# Fitting a minibinder to a hydrophobic site on carbon monoxide dehydrogenase

How do you fill a greasy cavity without stranding polar groups away from water? That was the problem posed by this site on a bacterial carbon monoxide dehydrogenase protein. Its strands and helices offered aliphatic and aromatic side chains, while its loops offered backbone groups able to take hydrogen bonds.

The target sequence was: MAIKFNGEFEVKRPPEEVYDFLTDPKKFGPLLPDFQGMNVQDATHFTVKVNVGIAYIKGLAEVKMELVQAERPKRAQYKGQGSVAGGNVSFTAGFDLSPVEGGTKVVWQGEAQIFGRLMSVAGGLLEPLGKKNVQKLIDGLQAALK

The starting design, a 75-residue minibinder with two helices, was: DEEEEDLPPGGFSFASFAAAIIVLLLAAILAAEAKVKKANDGDDEDEEIVRRLEESTDRFTRRFLRRARYYRRNQ

The two are predicted to dock like this:
Amino acid sequence: MAIKFNGEFEVKRPPEEVYDFLTDPKKFGPLLPDFQGMNVQDATHFTVKVNVGIAYIKGLAEVKMELVQAERPKRAQYKGQGSVAGGNVSFTAGFDLSPVEGGTKVVWQGEAQIFGRLMSVAGGLLEPLGKKNVQKLIDGLQAALK
Amino acid sequence: DEEEEDLPPGGFSFASFAAAIIVLLLAAILAAEAKVKKANDGDDEDEEIVRRLEESTDRFTRRFLRRARYYRRNQ
Repeated sequence: MAIKFNGEFEVKRPPEEVYDFLTDPKKFGPLLPDFQGMNVQDATHFTVKVNVGIAYIKGLAEVKMELVQAERPKRAQYKGQGSVAGGNVSFTAGFDLSPVEGGTKVVWQGEAQIFGRLMSVAGGLLEPLGKKNVQKLIDGLQAALK
Repeated sequence: DEEEEDLPPGGFSFASFAAAIIVLLLAAILAAEAKVKKANDGDDEDEEIVRRLEESTDRFTRRFLRRARYYRRNQ
């Protein structure tokens, strides 16, 4: 099952500054709420562990991230995989930057694939929650760049 | 002033955004498993699980955004 996200926004920063902000290796992992630890394998591979809880249900999520394309200051692409008991998620996401009058236009995209026994039930929960929360998260990213 | 003290110095990045999305999706997988289990019992806890997922993901998102504002302030 695949879930797609995309969007665009503009910021009043030059493309090099935006690229460096978005790809800063010091900003991975520790930003996540309920962060439990991070293991950096190399400059393009890292693993984070996060506790995930809803009501009385808790799980330890392991998220692996890889920077798979980097073309400063134009674009970057990431590949991620997450797992808990009961299923896993494969995710690709990236952005393209182009100069515009007074700043940079950011075009971003992401696609998630969900695997597990309960994928159809999870899909009914995932799409509305994912799209709502993704928009909030990207709005926050845009605000941080202002 | 009184601020959230669990904020790391790290900041906001595109990879953190991607990781946050993965975490939200994993939370929904856990909820789906619980939902199916409770539906077999004919229990209205099924709706409670959905509501709790919405609350947890909304709280997660708000905390993430608070970290983004804190990072900007420290630049």

Nothing here was measured in a laboratory; the structures and the effects on binding were all computed. Each design added a mutation to the running best and was ranked against it.

## The first helix and the residues beside it

We begin with L30R. So, this variant versus the running best: they were predicted to bind about the same. Binder Leu30, in the first helix, had rested against target Val52 and Val84. Arginine kept Val84 and hydrogen-bonded to the backbone of target Tyr56 and Ala85. The polar gains may have offset lost hydrophobic contact, and the starting design stayed in place.

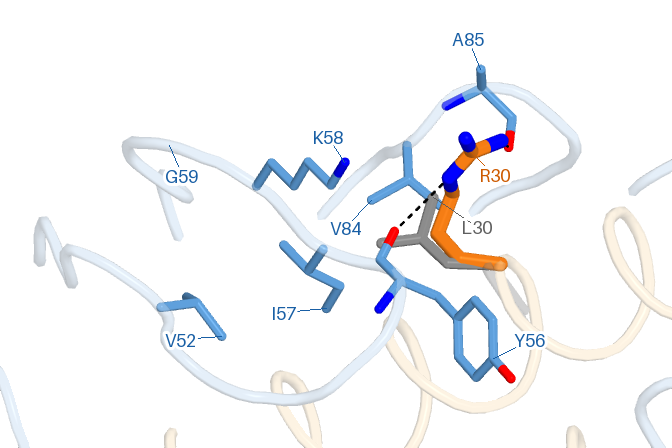
L30R, with the old side chain gray, the new one orange, and target residues including Val52, Tyr56, Val84 and Ala85 blue. Only one of the repeated predictions is pictured each time, with dashes for its possible hydrogen bonds; the text goes by what most predictions agree on, which may be fewer bonds.

For I22V, predicted binding to the target was steady. Binder Ile22 faced the target's strands at Val63, Gly80 and Phe91. Valine, a carbon smaller, kept Val63 and Phe91 and exchanged Gly80 for Val89. Either branched hydrophobe apparently suited this surface, and isoleucine stayed.

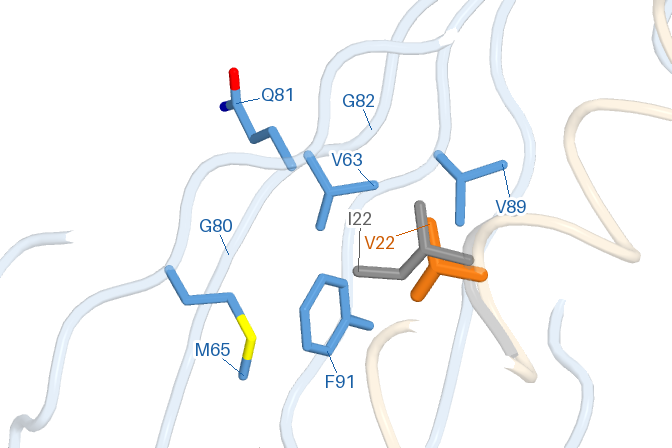
I22V among target Val63, Gly80, Val89 and Phe91.

The computed affinity class for R52T was essentially unaltered. Binder Arg52, in the second helix, had touched target Ala55; threonine touched both Ala55 and Ile54. Arginine had no salt bridge to the target to lose, which may explain the tolerance.

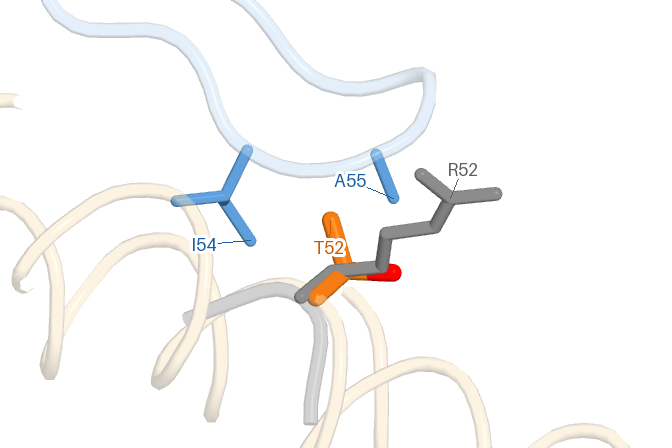
R52T beside target Ile54 and Ala55.

In the A27K variant, the binder's modelled hold on the target was stronger. Binder Ala27, in the first helix, had scarcely reached target Val52 and Ile54. Lysine lay against both and hydrogen-bonded to the backbone of target Gly53. A long hydrocarbon stem with a polar tip plausibly suited a loop that combined greasy side chains with available backbone. This design became the running best.

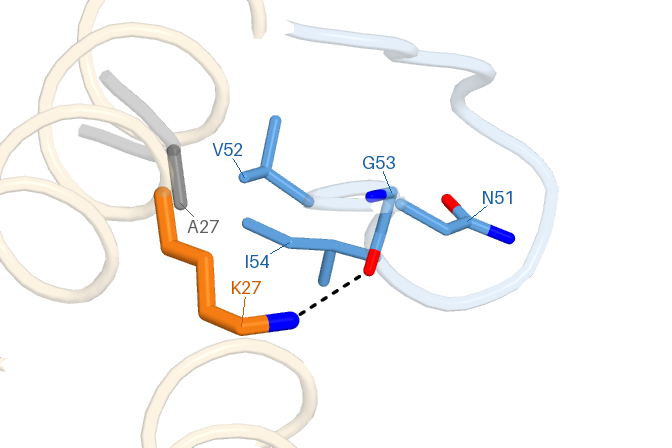
A27K beside target Asn51, Val52, Gly53 and Ile54.

So, the A31I variant versus the running best: the variant was predicted to bind far tighter. Binder Ala31 had only grazed target Ile54, whereas isoleucine reached Leu129 on a target helix. Binder Lys27 also shifted, leaving target Ile54 and moving its backbone hydrogen bond from Gly53 to Val52. The likeliest reading was that the larger hydrophobe filled spare room. A31I was carried forward with A27K.

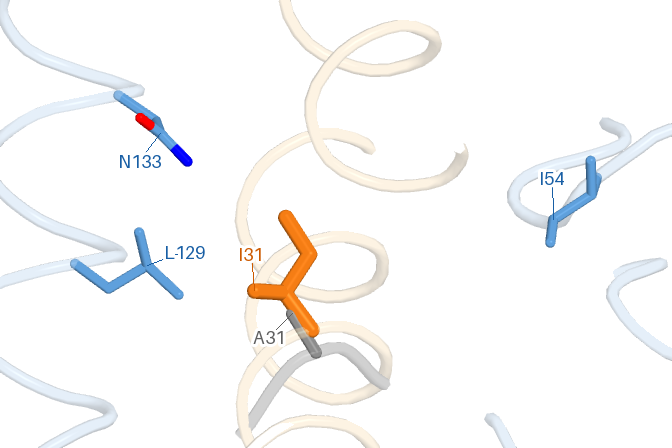
A31I with target Ile54, Leu129 and Asn133.

For L30R on this new background, computed binding was steady. Arginine kept the leucine's contact with target Val84 but gave up Val52, this time with no hydrogen bonds of its own. Binder Lys27 also lost its bond to target Val52. The contacts did not explain why these losses cost so little, and leucine stayed.

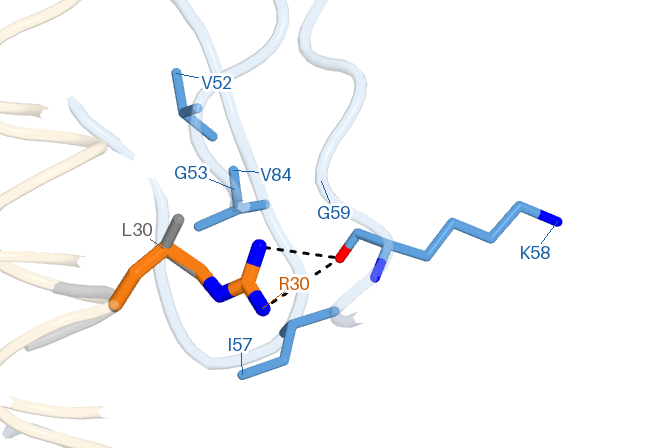
L30R with target Val52, Gly53, Ile57 and Val84.

## Around the binder's leading loop and second helix

The predicted affinity class for S16T was unaltered. Binder Ser16, early in the first helix, had leaned on target Phe28. Threonine instead met target Leu31 and Leu32 and hydrogen-bonded to the backbone of target Lys27 and Gly29. Richer contacts brought no clear advantage, perhaps because the new bonds merely replaced bonds to water.

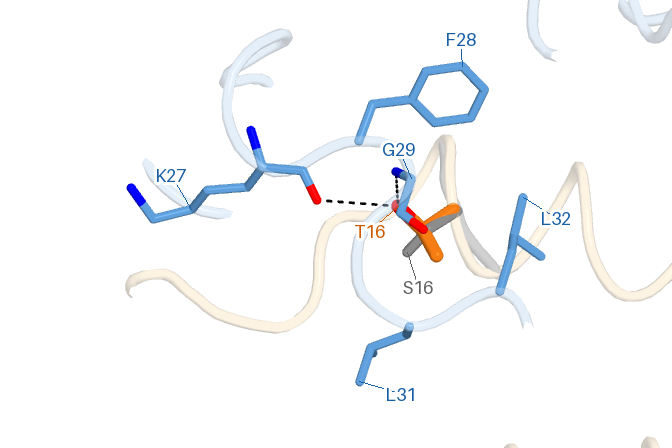
S16T among target Lys27, Phe28, Gly29, Leu31 and Leu32.

In the R67Y variant, the binder's expected hold was about unchanged. Binder Arg67, in the second helix, had hydrogen-bonded to the backbone of target Pro30 and Leu32 while lying across Leu31 and Pro33. Tyrosine preserved that nonpolar contact without the bonds, suggesting that they contributed little on balance.

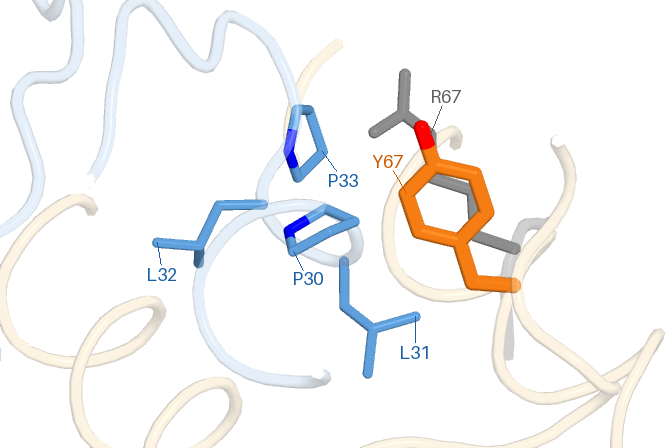
R67Y beside target Pro30, Leu31, Leu32 and Pro33.

So, S13D versus the running best: the two were predicted to bind about equally. Binder Ser13, in the loop leading into the first helix, had touched target Lys27. Aspartate touched target Leu22 instead and formed no salt bridge with that lysine, so the added charge apparently went unused.

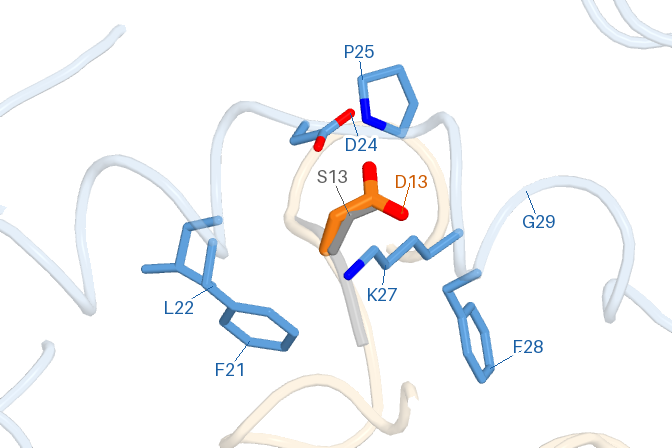
S13D near target Leu22, Asp24 and Lys27.

For S13N, modelled binding was steady too. Asparagine retained the serine's contact with target Lys27 and added hydrogen bonds to the backbone of target Leu22 and Asp24. Its amide could find partners here, but perhaps none better than water. Serine remained.

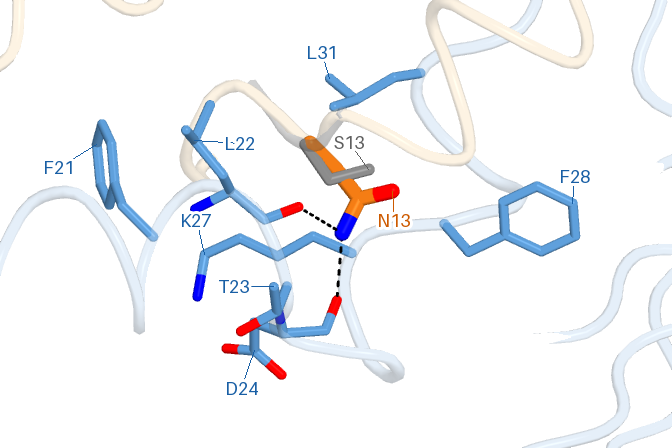
S13N near target Leu22, Thr23, Asp24 and Lys27.

The predicted affinity class for L53K was unaltered. Binder Leu53, in the second helix, had sat against target Ile54, and lysine did likewise, presumably through its hydrocarbon stem. The hydrogen bond from binder Lys27 to target Val52 disappeared, again without evident cost.

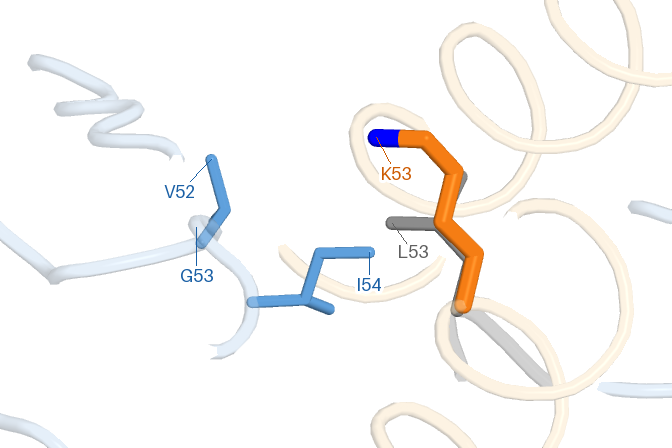
L53K beside target Val52, Gly53 and Ile54.

In the R67S variant, the binder's computed hold was essentially unchanged. Serine only brushed target Leu31, giving up the arginine's backbone hydrogen bonds and its contact with target Pro33. Taken with the tyrosine result, this suggested that binder position 67 carried little of the load, however well connected it looked.

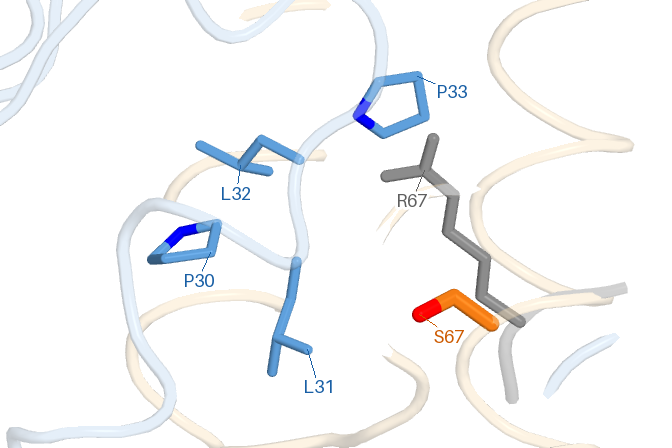
R67S beside target Pro30, Leu31, Leu32 and Pro33.

## The start of the first helix and the polar contacts

So, the F14S variant versus the running best: the variant was predicted to bind more weakly. Binder Phe14 had nestled among target Leu22, Tyr78, Ala93, Gly94, Phe95 and Trp108. Serine kept only the contact and backbone hydrogen bond with Leu22, probably leaving an aromatic pocket unfilled. Farther off, binder Arg63 lost its salt bridge to target Asp34. Phenylalanine was retained.

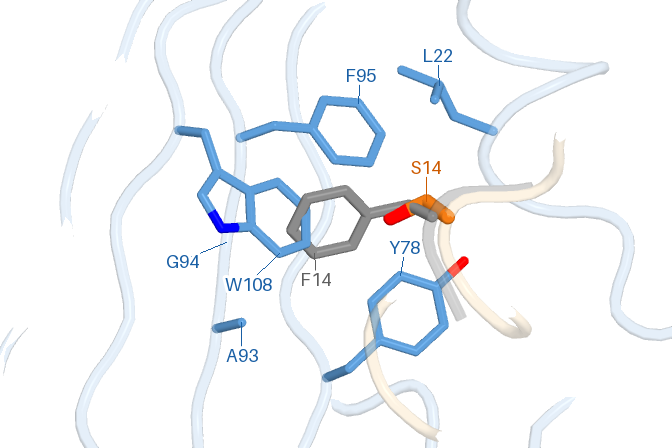
F14S among target Leu22, Tyr78, Phe95 and Trp108.

For S16E, predicted binding was steady. Glutamate touched target Phe28, just as binder Ser16 had, and found no charged partner. With serine, threonine and glutamate ranking alike, the position appeared to accept polar side chains of different sizes.

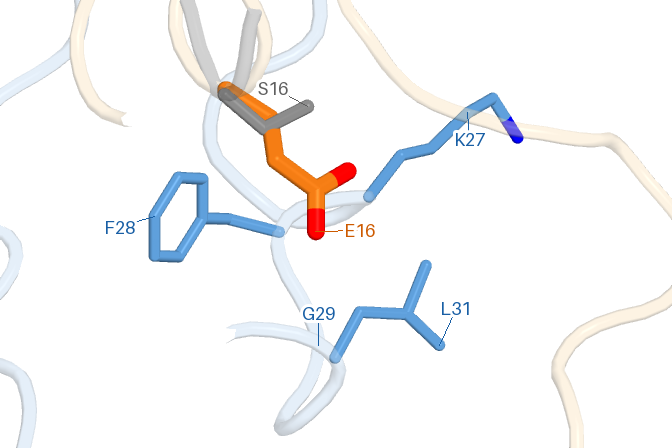
S16E near target Lys27, Phe28, Gly29 and Leu31.

The computed affinity class for D58E was unaltered. Binder Asp58, in the second helix, had formed a salt bridge with target Lys136, while the longer glutamate made only glancing contact. Water competes well for charged groups, which may be why the bridge was dispensable.

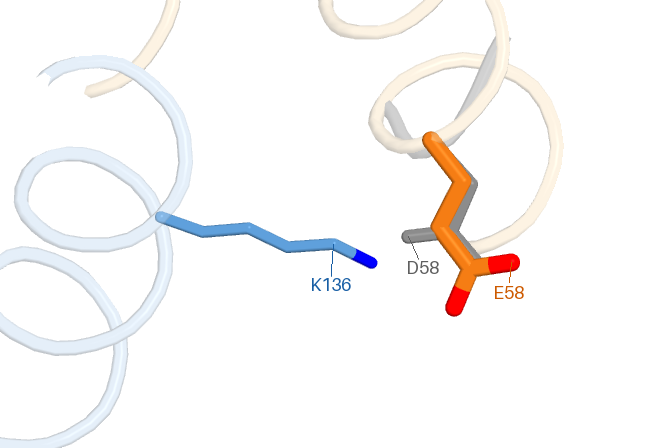
D58E beside target Lys136.

In the G11A variant, the binder's modelled hold was about unchanged. Binder Gly11, in the leading loop, had hardly reached target Phe21 and Lys27. Alanine settled against target Lys27 and Leu31, but its methyl group probably buried too little surface to matter. The running best still carried A27K+A31I.

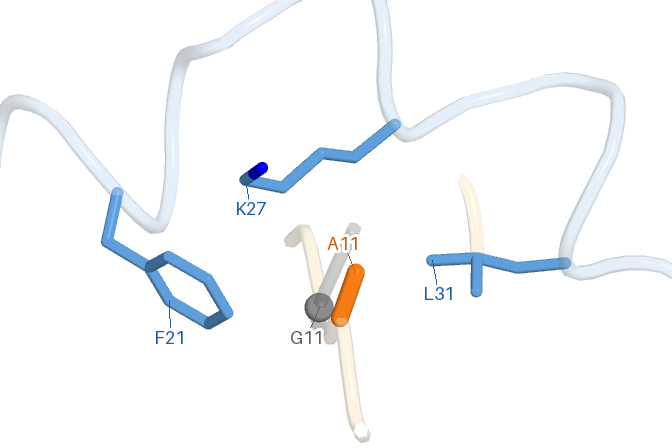
G11A near target Phe21, Lys27 and Leu31.

## The target's C-terminal helix and the loop across the site

So, the R72L variant versus the running best: the variant was predicted to bind tighter. Binder Arg72, late in the second helix, had touched target Leu145 and hydrogen-bonded to the backbone of Leu145 and Lys146. Leucine gave up those bonds and lay against both target Phe21 and Leu145. That nonpolar patch plausibly preferred a compact hydrophobe to a flexible, charged side chain. The mutation joined the running best.

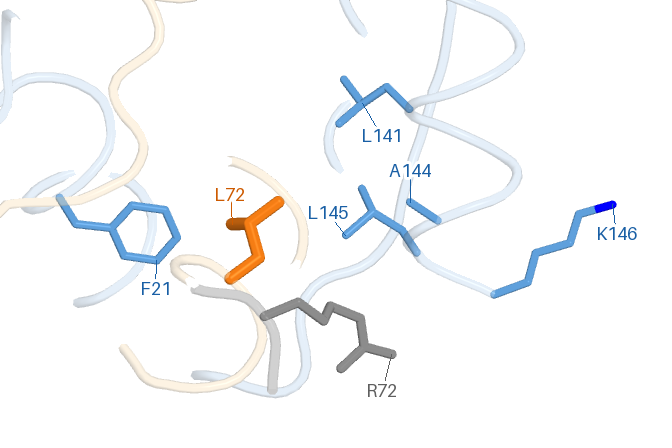
R72L among target Phe21, Leu141, Leu145 and Lys146.

For L30R, now alongside R72L, computed binding was steady. Arginine again kept target Val84 and lost Val52, and binder Lys27 lost its backbone hydrogen bond. Across three backgrounds, the arginine's stem seemed an adequate stand-in for leucine, but it was never carried forward.

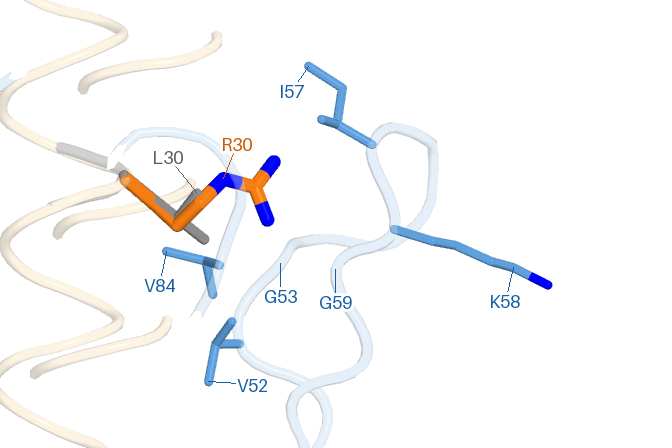
L30R with target Val52, Ile57, Lys58 and Val84.

The predicted affinity class for L24F was severely compromised. Binder Leu24, in the first helix, had fitted against target Val134 and Leu137. Phenylalanine kept both and added target Asn133, but binder Phe12 lost contact with target Leu141, and binder Thr57 with target Asn133. The rigid ring may have crowded this target helix and disturbed the fit along it, although the contacts alone did not explain so large a drop. Leucine stayed.

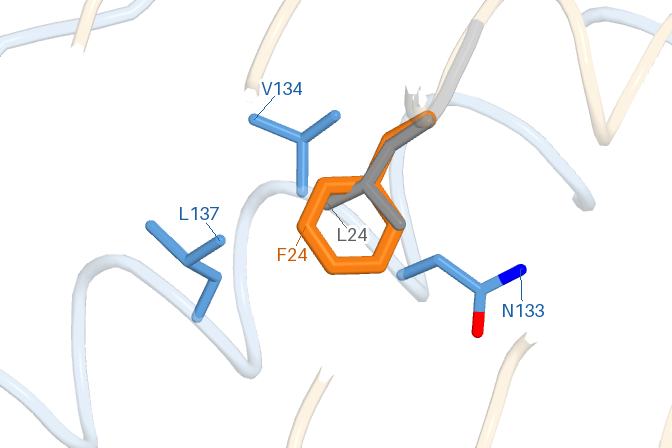
L24F beside target Asn133, Val134 and Leu137.

## The interface as a whole

The best design overall carried A27K+A31I+R72L. It was predicted to bind far better than the start, and its interface was modelled with confidence.

Its sequence was: DEEEEDLPPGGFSFASFAAAIIVLLLKAILIAEAKVKKANDGDDEDEEIVRRLEESTDRFTRRFLRRARYYLRNQ

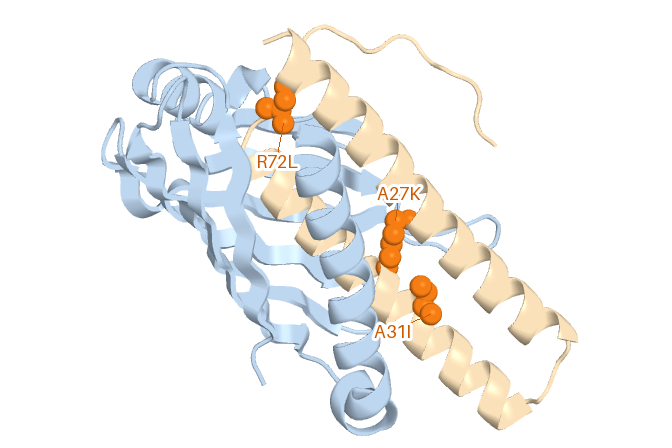
The whole final complex, with the target pale blue, the binder pale orange, and the side chains changed by A27K+A31I+R72L as orange spheres.

What, then, did this target want? The predictions favored a largely hydrophobic first helix, with an aromatic ring at binder position 14 for the pocket around target Tyr78, Phe95 and Trp108. They favored branched hydrophobes at binder position 31, against target Leu129, and at position 72 of the second helix, against target Phe21 and Leu145. At binder position 27, they preferred lysine to alanine, perhaps more for its reach to the target's Val52 loop than for its easily lost hydrogen bond.

Binder position 22 took either isoleucine or valine, and positions 11, 13, 16, 30, 52, 53, 58 and 67 tolerated the mutations tried, with extra hydrogen bonds bringing no clear gain. What the predictions argued against was shrinking binder Phe14 to a small polar residue and, above all, replacing binder Leu24 with a bulky ring: beside target Val134 and Leu137, they favored the smaller, aliphatic leucine.